Researcher: This site on an acid phosphatase from unclassified Candidatus Bathyarchaeota mixes exposed tryptophan, leucine and proline with charged side chains and open backbone groups. How does a nanobody cover the greasy parts while satisfying the polar ones?

The target is: MGIRLIILDGDGVLWDHQDLSALSLPFSLIDQDTIVDANGEKVCLIRGIRELLKSLVKQGVIVTLASWNKPEHVTWALQLFRIDRYFRVVEARFHPEKHLMIKSILKRLIDEGVTLGPNEILYVDDRTVHLVNVRKEVGDVHFLQMHVDIKNPLEIVKYLRAQGRRR

The starting nanobody is: QVQLVESGGGLVQAGGSLRLSCAASGFNSDIIEMRWYRQAPGKEREWVAAILVRSGLTYYADSVKGRFTISRDNAKNTVYLQMNSLKPEDTAVYYCNVAAYPDDYDPDNYWGQGTQVTVSA

The two are predicted to dock like this:
């Protein structure tokens, strides 16, 4: 029917840092939206992300993460921010092949009895470099470029609503 | 009331072992992360080891990797530091730190009073 799965990137989408894996573990929690690495570099959750994640889960949208990052860095950030529980699947790999992470997410969902067509999937990234391979290997998914197509994460909720009306 | 009570410090010869404990009590909400820090005389406090409560993921400072092991007992909110192959350079006051949300909005870091570890040559 409408969008049933969202696949979010981490860097530049969930948090303001462009390369979480370049930071030094462990991360320390400063406040609910701010963590710092061992060297004093801060990472902030992007404003509106908590509200977005809560809204998506409440609407029954499956929320997933595909991140080109070291799994330990991602796990630390998600758990310190207390947003790990919103994600049904987290695929974090220190490798550039985002399309393989997305295929892995879809495989895990199939194993759980969830099958989705490309028109039911929204992929959100701050970069477009992976999109060609995603469309080649996964299909014609919906795509929004963070900071270009949308500025505020909550615009994703509006996008989902508009897609449901067309159906 | 929130309390962190460290124990297990003492005097030990180089090459020996000690096990530190930190009992956390009075937390009504999520404990997110538990850590050990240490402070040698005249030096800044430095991080030693950390454990994430939900995943059990651990991480260590390079200076203690392979010698120290952090662990926790979920039922008792107690974190441990097993210190093996101790060196005089490990001499410090060891502090327990807990990152937690005392309510759903404002996380905070809580510190124990510290326990002295002295490693003689």

Modeller: Every structure here is computed rather than measured, as is each verdict on binding. Numbering runs sequentially along each chain, without an antibody scheme. Initially, binder E33, A50, L52 and Y59 surround target W76, on a helix. CDR3 lies against the target strand around L29, and CDR1 and CDR3 both reach target R82.

Researcher: What does D30E/Y105D do?

Modeller: Predicted affinity rises, and both edits are kept. In CDR1, D30 forms a salt bridge with target R82, while the longer glutamate also reaches R85. Position 105 only grazes target Q32 either way, and binder Y101 gains a hydrogen bond to the target's L80 backbone. The added bridge may help, but neither edit is isolated.

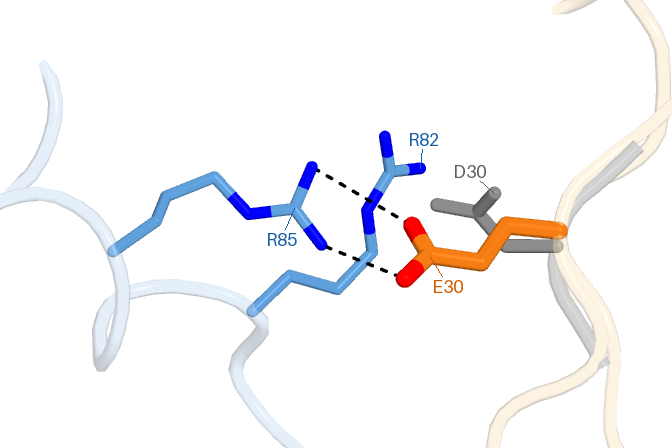
D30E beside target R82 and R85, with the old side chain gray, the new orange and target residues blue. The close-ups each come from a single predicted structure, whose polar contacts are dashed; the text follows the consensus of the predictions, so the two can differ.

Researcher: And A99D, in CDR3?

Modeller: Predicted affinity falls sharply. Alanine has no steady contact, whereas aspartate hydrogen-bonds to the backbone of target L29. However, binder R35 loses contacts with target F27 and S28, and binder E33 with target L80. The new bond apparently comes at its neighbours' expense.

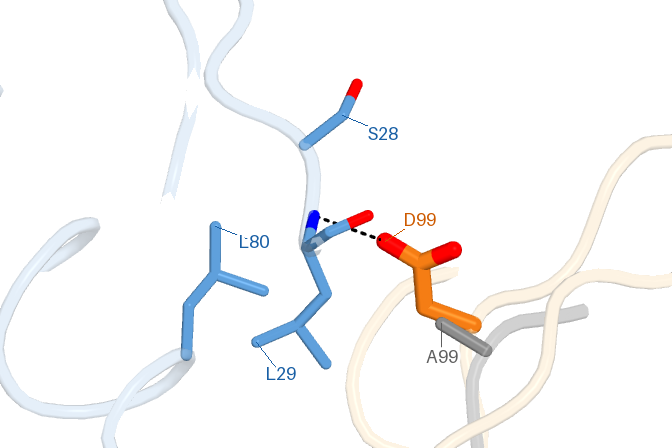
A99D with target S28, L29 and L80.

Researcher: What about I32V/P107T/N109E?

Modeller: This brings a large fall in predicted affinity. Previously, I32 rests on target L80 and R82, P107 covers target L29, D31 and Q32, and N109 bonds to the L29 backbone. The variant cannot be placed reliably, so contacts cannot assign blame.

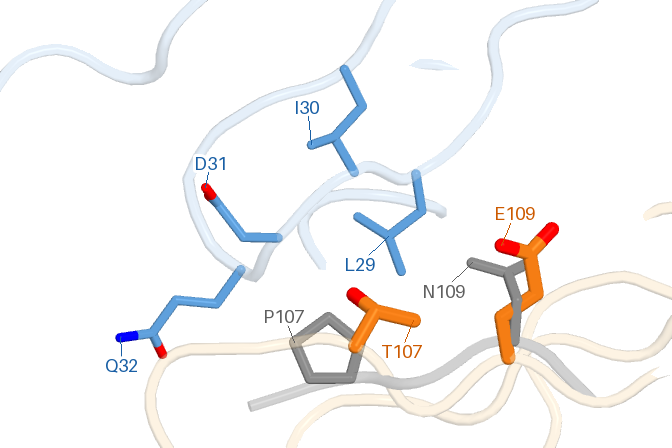
P107T and N109E laid onto the earlier pose, with target L29, I30, D31 and Q32.

Researcher: Y59F, in CDR2?

Modeller: Predicted affinity falls. The ring stays on target W76 but trades L25 for E72. Binder L57 loses W76, and Y101 its backbone bond, suggesting that a small edit can unsettle the wider fit.

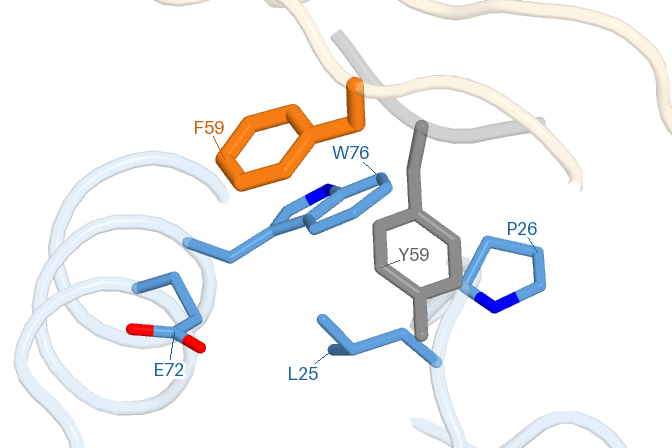
Y59F with target L25, P26, E72 and W76.

Researcher: How does E30W/D106N fare?

Modeller: Predicted affinity falls steeply. Tryptophan merely brushes target R82, giving up both salt bridges, and position 106 loses its faint touch on target Q32. The bulky ring may suit this charged patch poorly, though either edit could contribute.

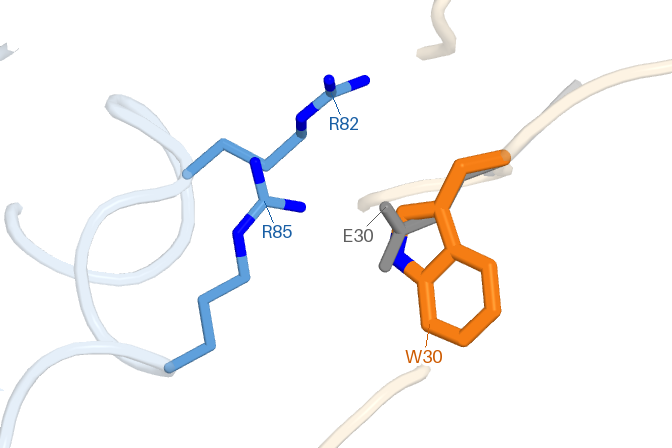
E30W with target R82 and R85.

Researcher: And I32L/L52I/L57I?

Modeller: Predicted affinity falls a long way. In CDR2, L52 and L57 together cover target E72, T75, W76, Q79 and L80, but the isoleucines reach only Q79. Binder L32 also loses the packing on target L80. These are all swaps between isomers, so shape seems to matter beyond greasiness.

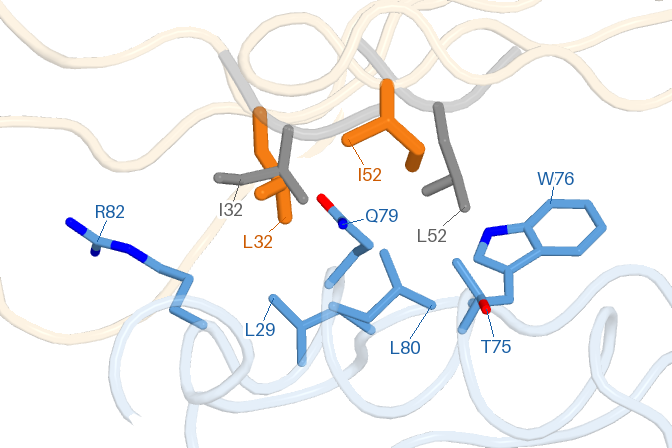
L52I and I32L with target L29, T75, W76, Q79, L80 and R82.

Researcher: What comes of A50T/T58M?

Modeller: A fall in predicted affinity. Binder A50 touches target P26 and W76, while threonine keeps only W76. Position 58 loses its glancing contact with W76. The branched threonine may crowd this spot, but it is not tested alone.

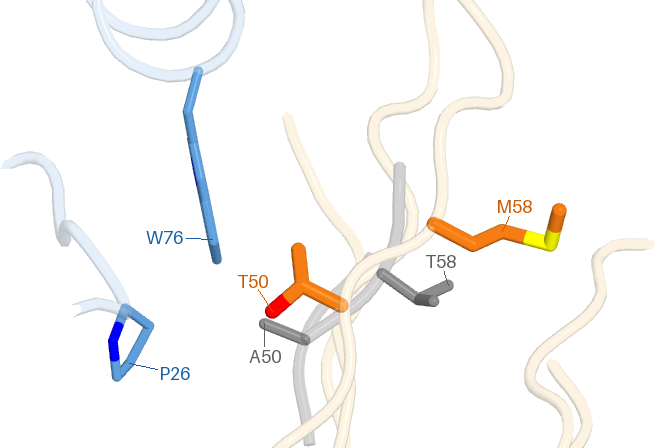
A50T and T58M with target P26 and W76.

Researcher: S55R, also in CDR2?

Modeller: Predicted affinity falls heavily. Serine hydrogen-bonds to target Q79, and with arginine no dependable pose emerges. A long cation probably cannot stand in for a small hydroxyl so close to the helix.

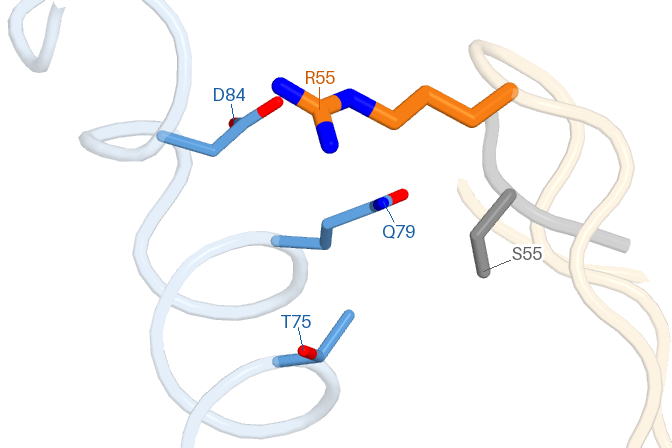
S55R with target T75, Q79 and D84.

Researcher: What about E30Q/R54S/L57M?

Modeller: The fall in predicted affinity is large. The edits remove the charges pairing E30 with target R82 and R85, and R54 with target D84, and replace a leucine lying on the helix. The new pose is uncertain, so the cause stays unresolved.

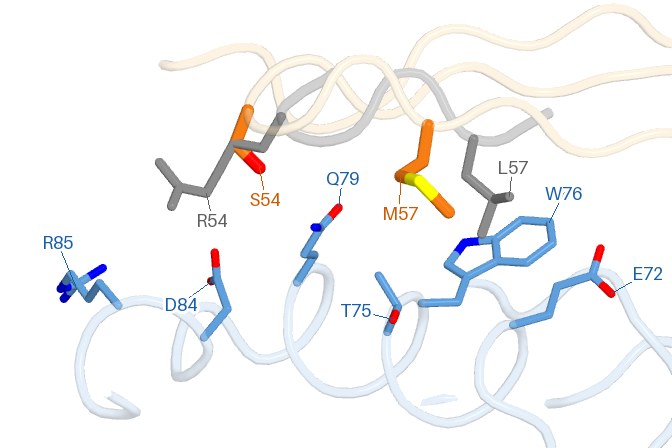
R54S and L57M with target E72, T75, W76, Q79, D84 and R85.

Researcher: And I32F/Y101K?

Modeller: Predicted affinity falls sharply. Binder Y101 lies against target L29, Q32 and R82 and bonds to the L80 backbone. Lysine holds none of these, F32 keeps only target L80, and the nanobody shifts. A positive charge near R82 is plausibly unwelcome, though the larger F32 may contribute.

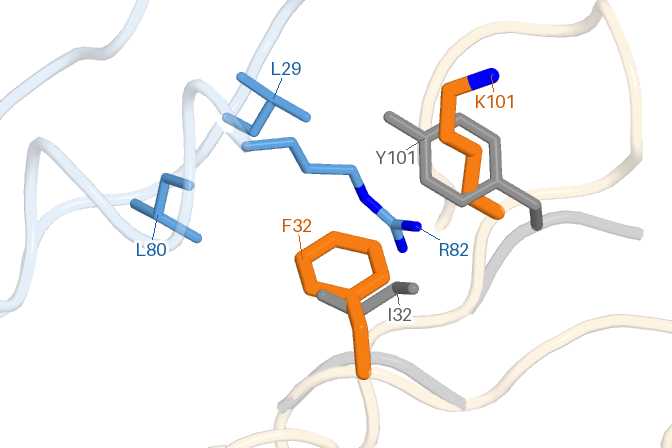
Y101K and I32F with target L29, L80 and R82, the old binder laid onto the new pose.

Researcher: I32W/N109M?

Modeller: Predicted affinity falls far below that of the best design so far, and no trustworthy pose appears. Tryptophan may overfill the space by target L80 and R82, while methionine lacks asparagine's amide for bonding to the target's L29 backbone.

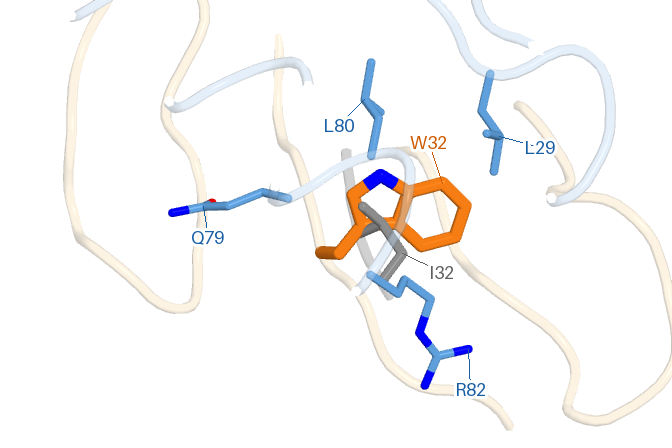
I32W with target L29, Q79, L80 and R82.

Researcher: What does I32V do alone?

Modeller: Predicted affinity rises, making this the best design so far. Valine sits on target L80 and R82 just as isoleucine does, so the contacts do not explain the gain. Keeping the branching with one less carbon may ease the fit.

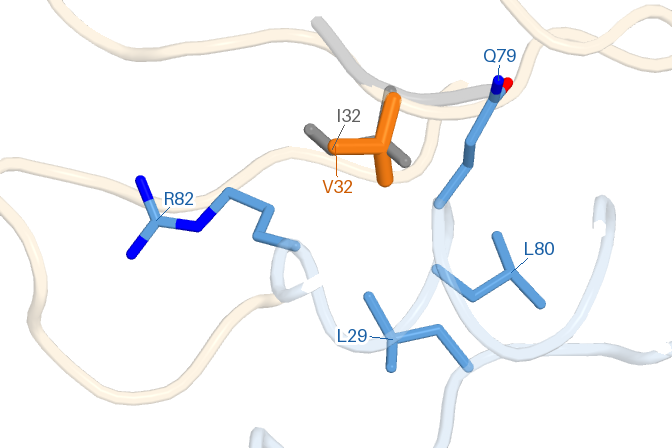
I32V with target L29, Q79, L80 and R82.

Researcher: And P107Y/N109Y?

Modeller: Predicted affinity falls steeply, with no reliable placement. Two large rings may be unable to reproduce proline's close packing and asparagine's hydrogen bond along the target strand.

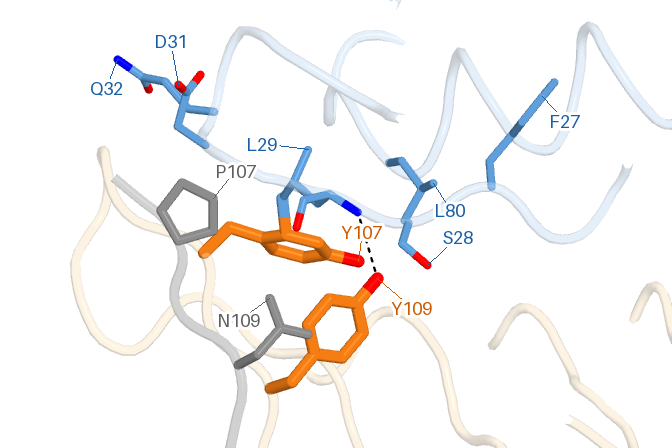
P107Y and N109Y with target F27, S28, L29, D31, Q32 and L80.

Researcher: P107T by itself?

Modeller: There is a large fall in predicted affinity. Proline nestles against target L29, D31 and Q32, whereas threonine only skims the strand. Binder Y101 loses its L29 packing and backbone bond, and D104 its salt bridge to target R82. Proline's rigid ring probably organizes CDR3. Since I32V helps alone, P107T could also account for the third step's result.

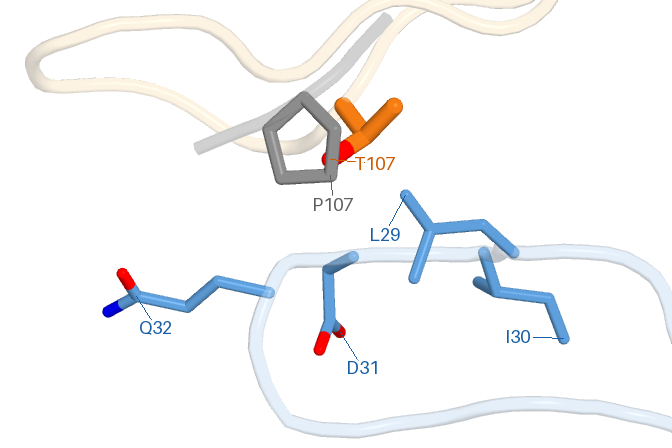
P107T with target L29, I30, D31 and Q32.

Researcher: How does E30M/R35K/Y59I fare?

Modeller: Predicted affinity rises, and all three edits carry forward. I59 keeps target L25 and W76 and adds P26. In CDR1, K35 retains P26 and the hydrogen bond to target S28, but loses the F27 backbone bond. M30 gives up both salt bridges, so these are dispensable in this combination. Better nonpolar packing around P26 may compensate, but no single edit can be credited.

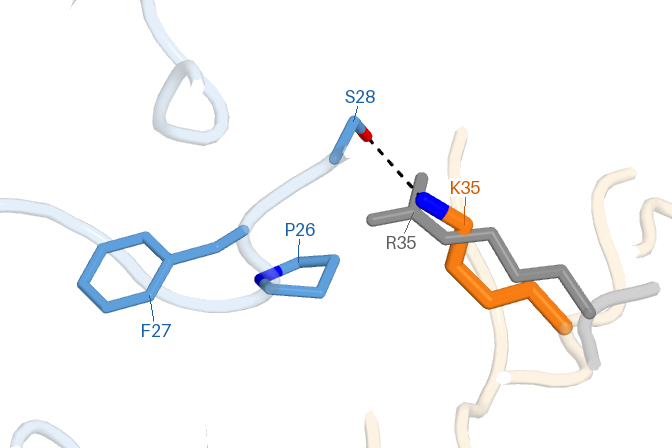
R35K with target P26, F27 and S28.

Researcher: What about K35R/I59Y?

Modeller: Predicted affinity falls greatly. The packing of K35 and I59 around target P26 gives way to an uncertain pose. This variant amounts to the previous best plus E30M, suggesting that methionine is no benefit alone and depends on K35, I59 or both.

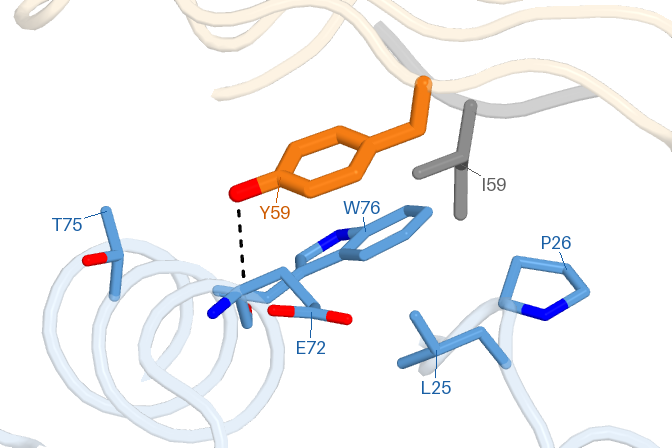
I59Y with target L25, P26, E72, T75 and W76.

Researcher: And I59Y/P107T?

Modeller: Predicted affinity falls sharply. Y59 keeps target L25 and W76 but loses P26, T107 leaves the strand, and binder D104 again loses its bridge to target R82. P107T is damaging alone, so tyrosine's share is unclear.

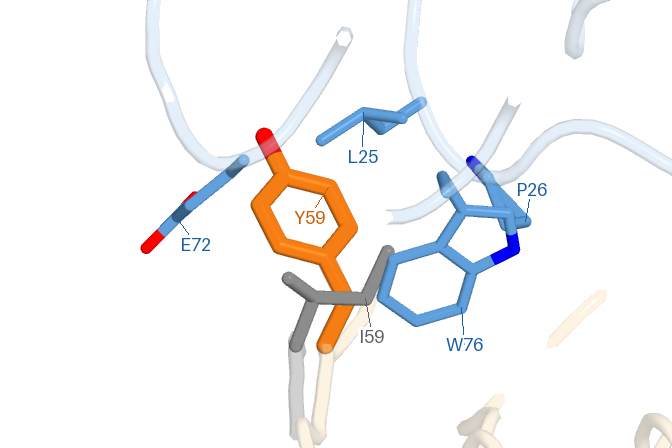
I59Y with target L25, P26, E72 and W76.

Researcher: Which design is best overall?

Modeller: The one carrying D30M/I32V/R35K/Y59I/Y105D relative to the start. Its predicted affinity is far higher, and its interface is modelled with confidence.

Its sequence is: QVQLVESGGGLVQAGGSLRLSCAASGFNSMIVEMKWYRQAPGKEREWVAAILVRSGLTIYADSVKGRFTISRDNAKNTVYLQMNSLKPEDTAVYYCNVAAYPDDDDPDNYWGQGTQVTVSA

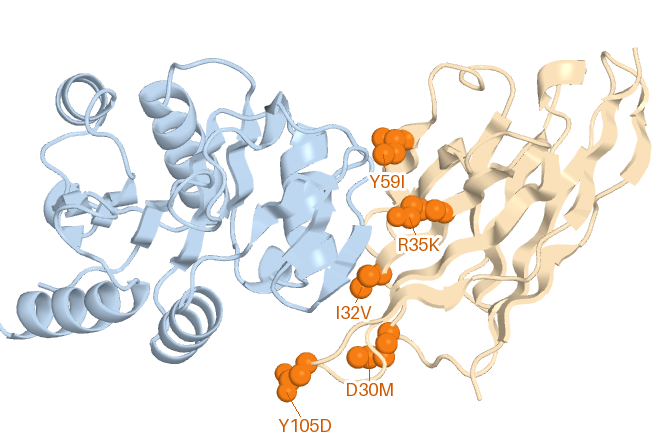
The final complex, with the target pale blue, the binder pale orange and side chains differing from the start as orange spheres.

Researcher: So what does this target want from a binder?

Modeller: The predictions favor closely fitted nonpolar side chains over target L25, P26 and the W76 helix, supplied by binder W47, A50, L52, L57 and I59. Around them, binder E33, K35 and S55 hydrogen-bond to target W76, S28 and Q79 respectively, and R54 pairs with target D84. Beside target R82, they favor a compact V32, an aromatic Y101 and an acidic D104. Along the target strand, they favor proline at binder position 107, with N109 bonding to the backbone.

They disfavor aspartate at binder position 99, arginine at 55, phenylalanine at 59 and threonine at 107. Large rings at 32, 107 or 109 and isoleucines at 52 and 57 also look best avoided, though that evidence comes only from combined edits.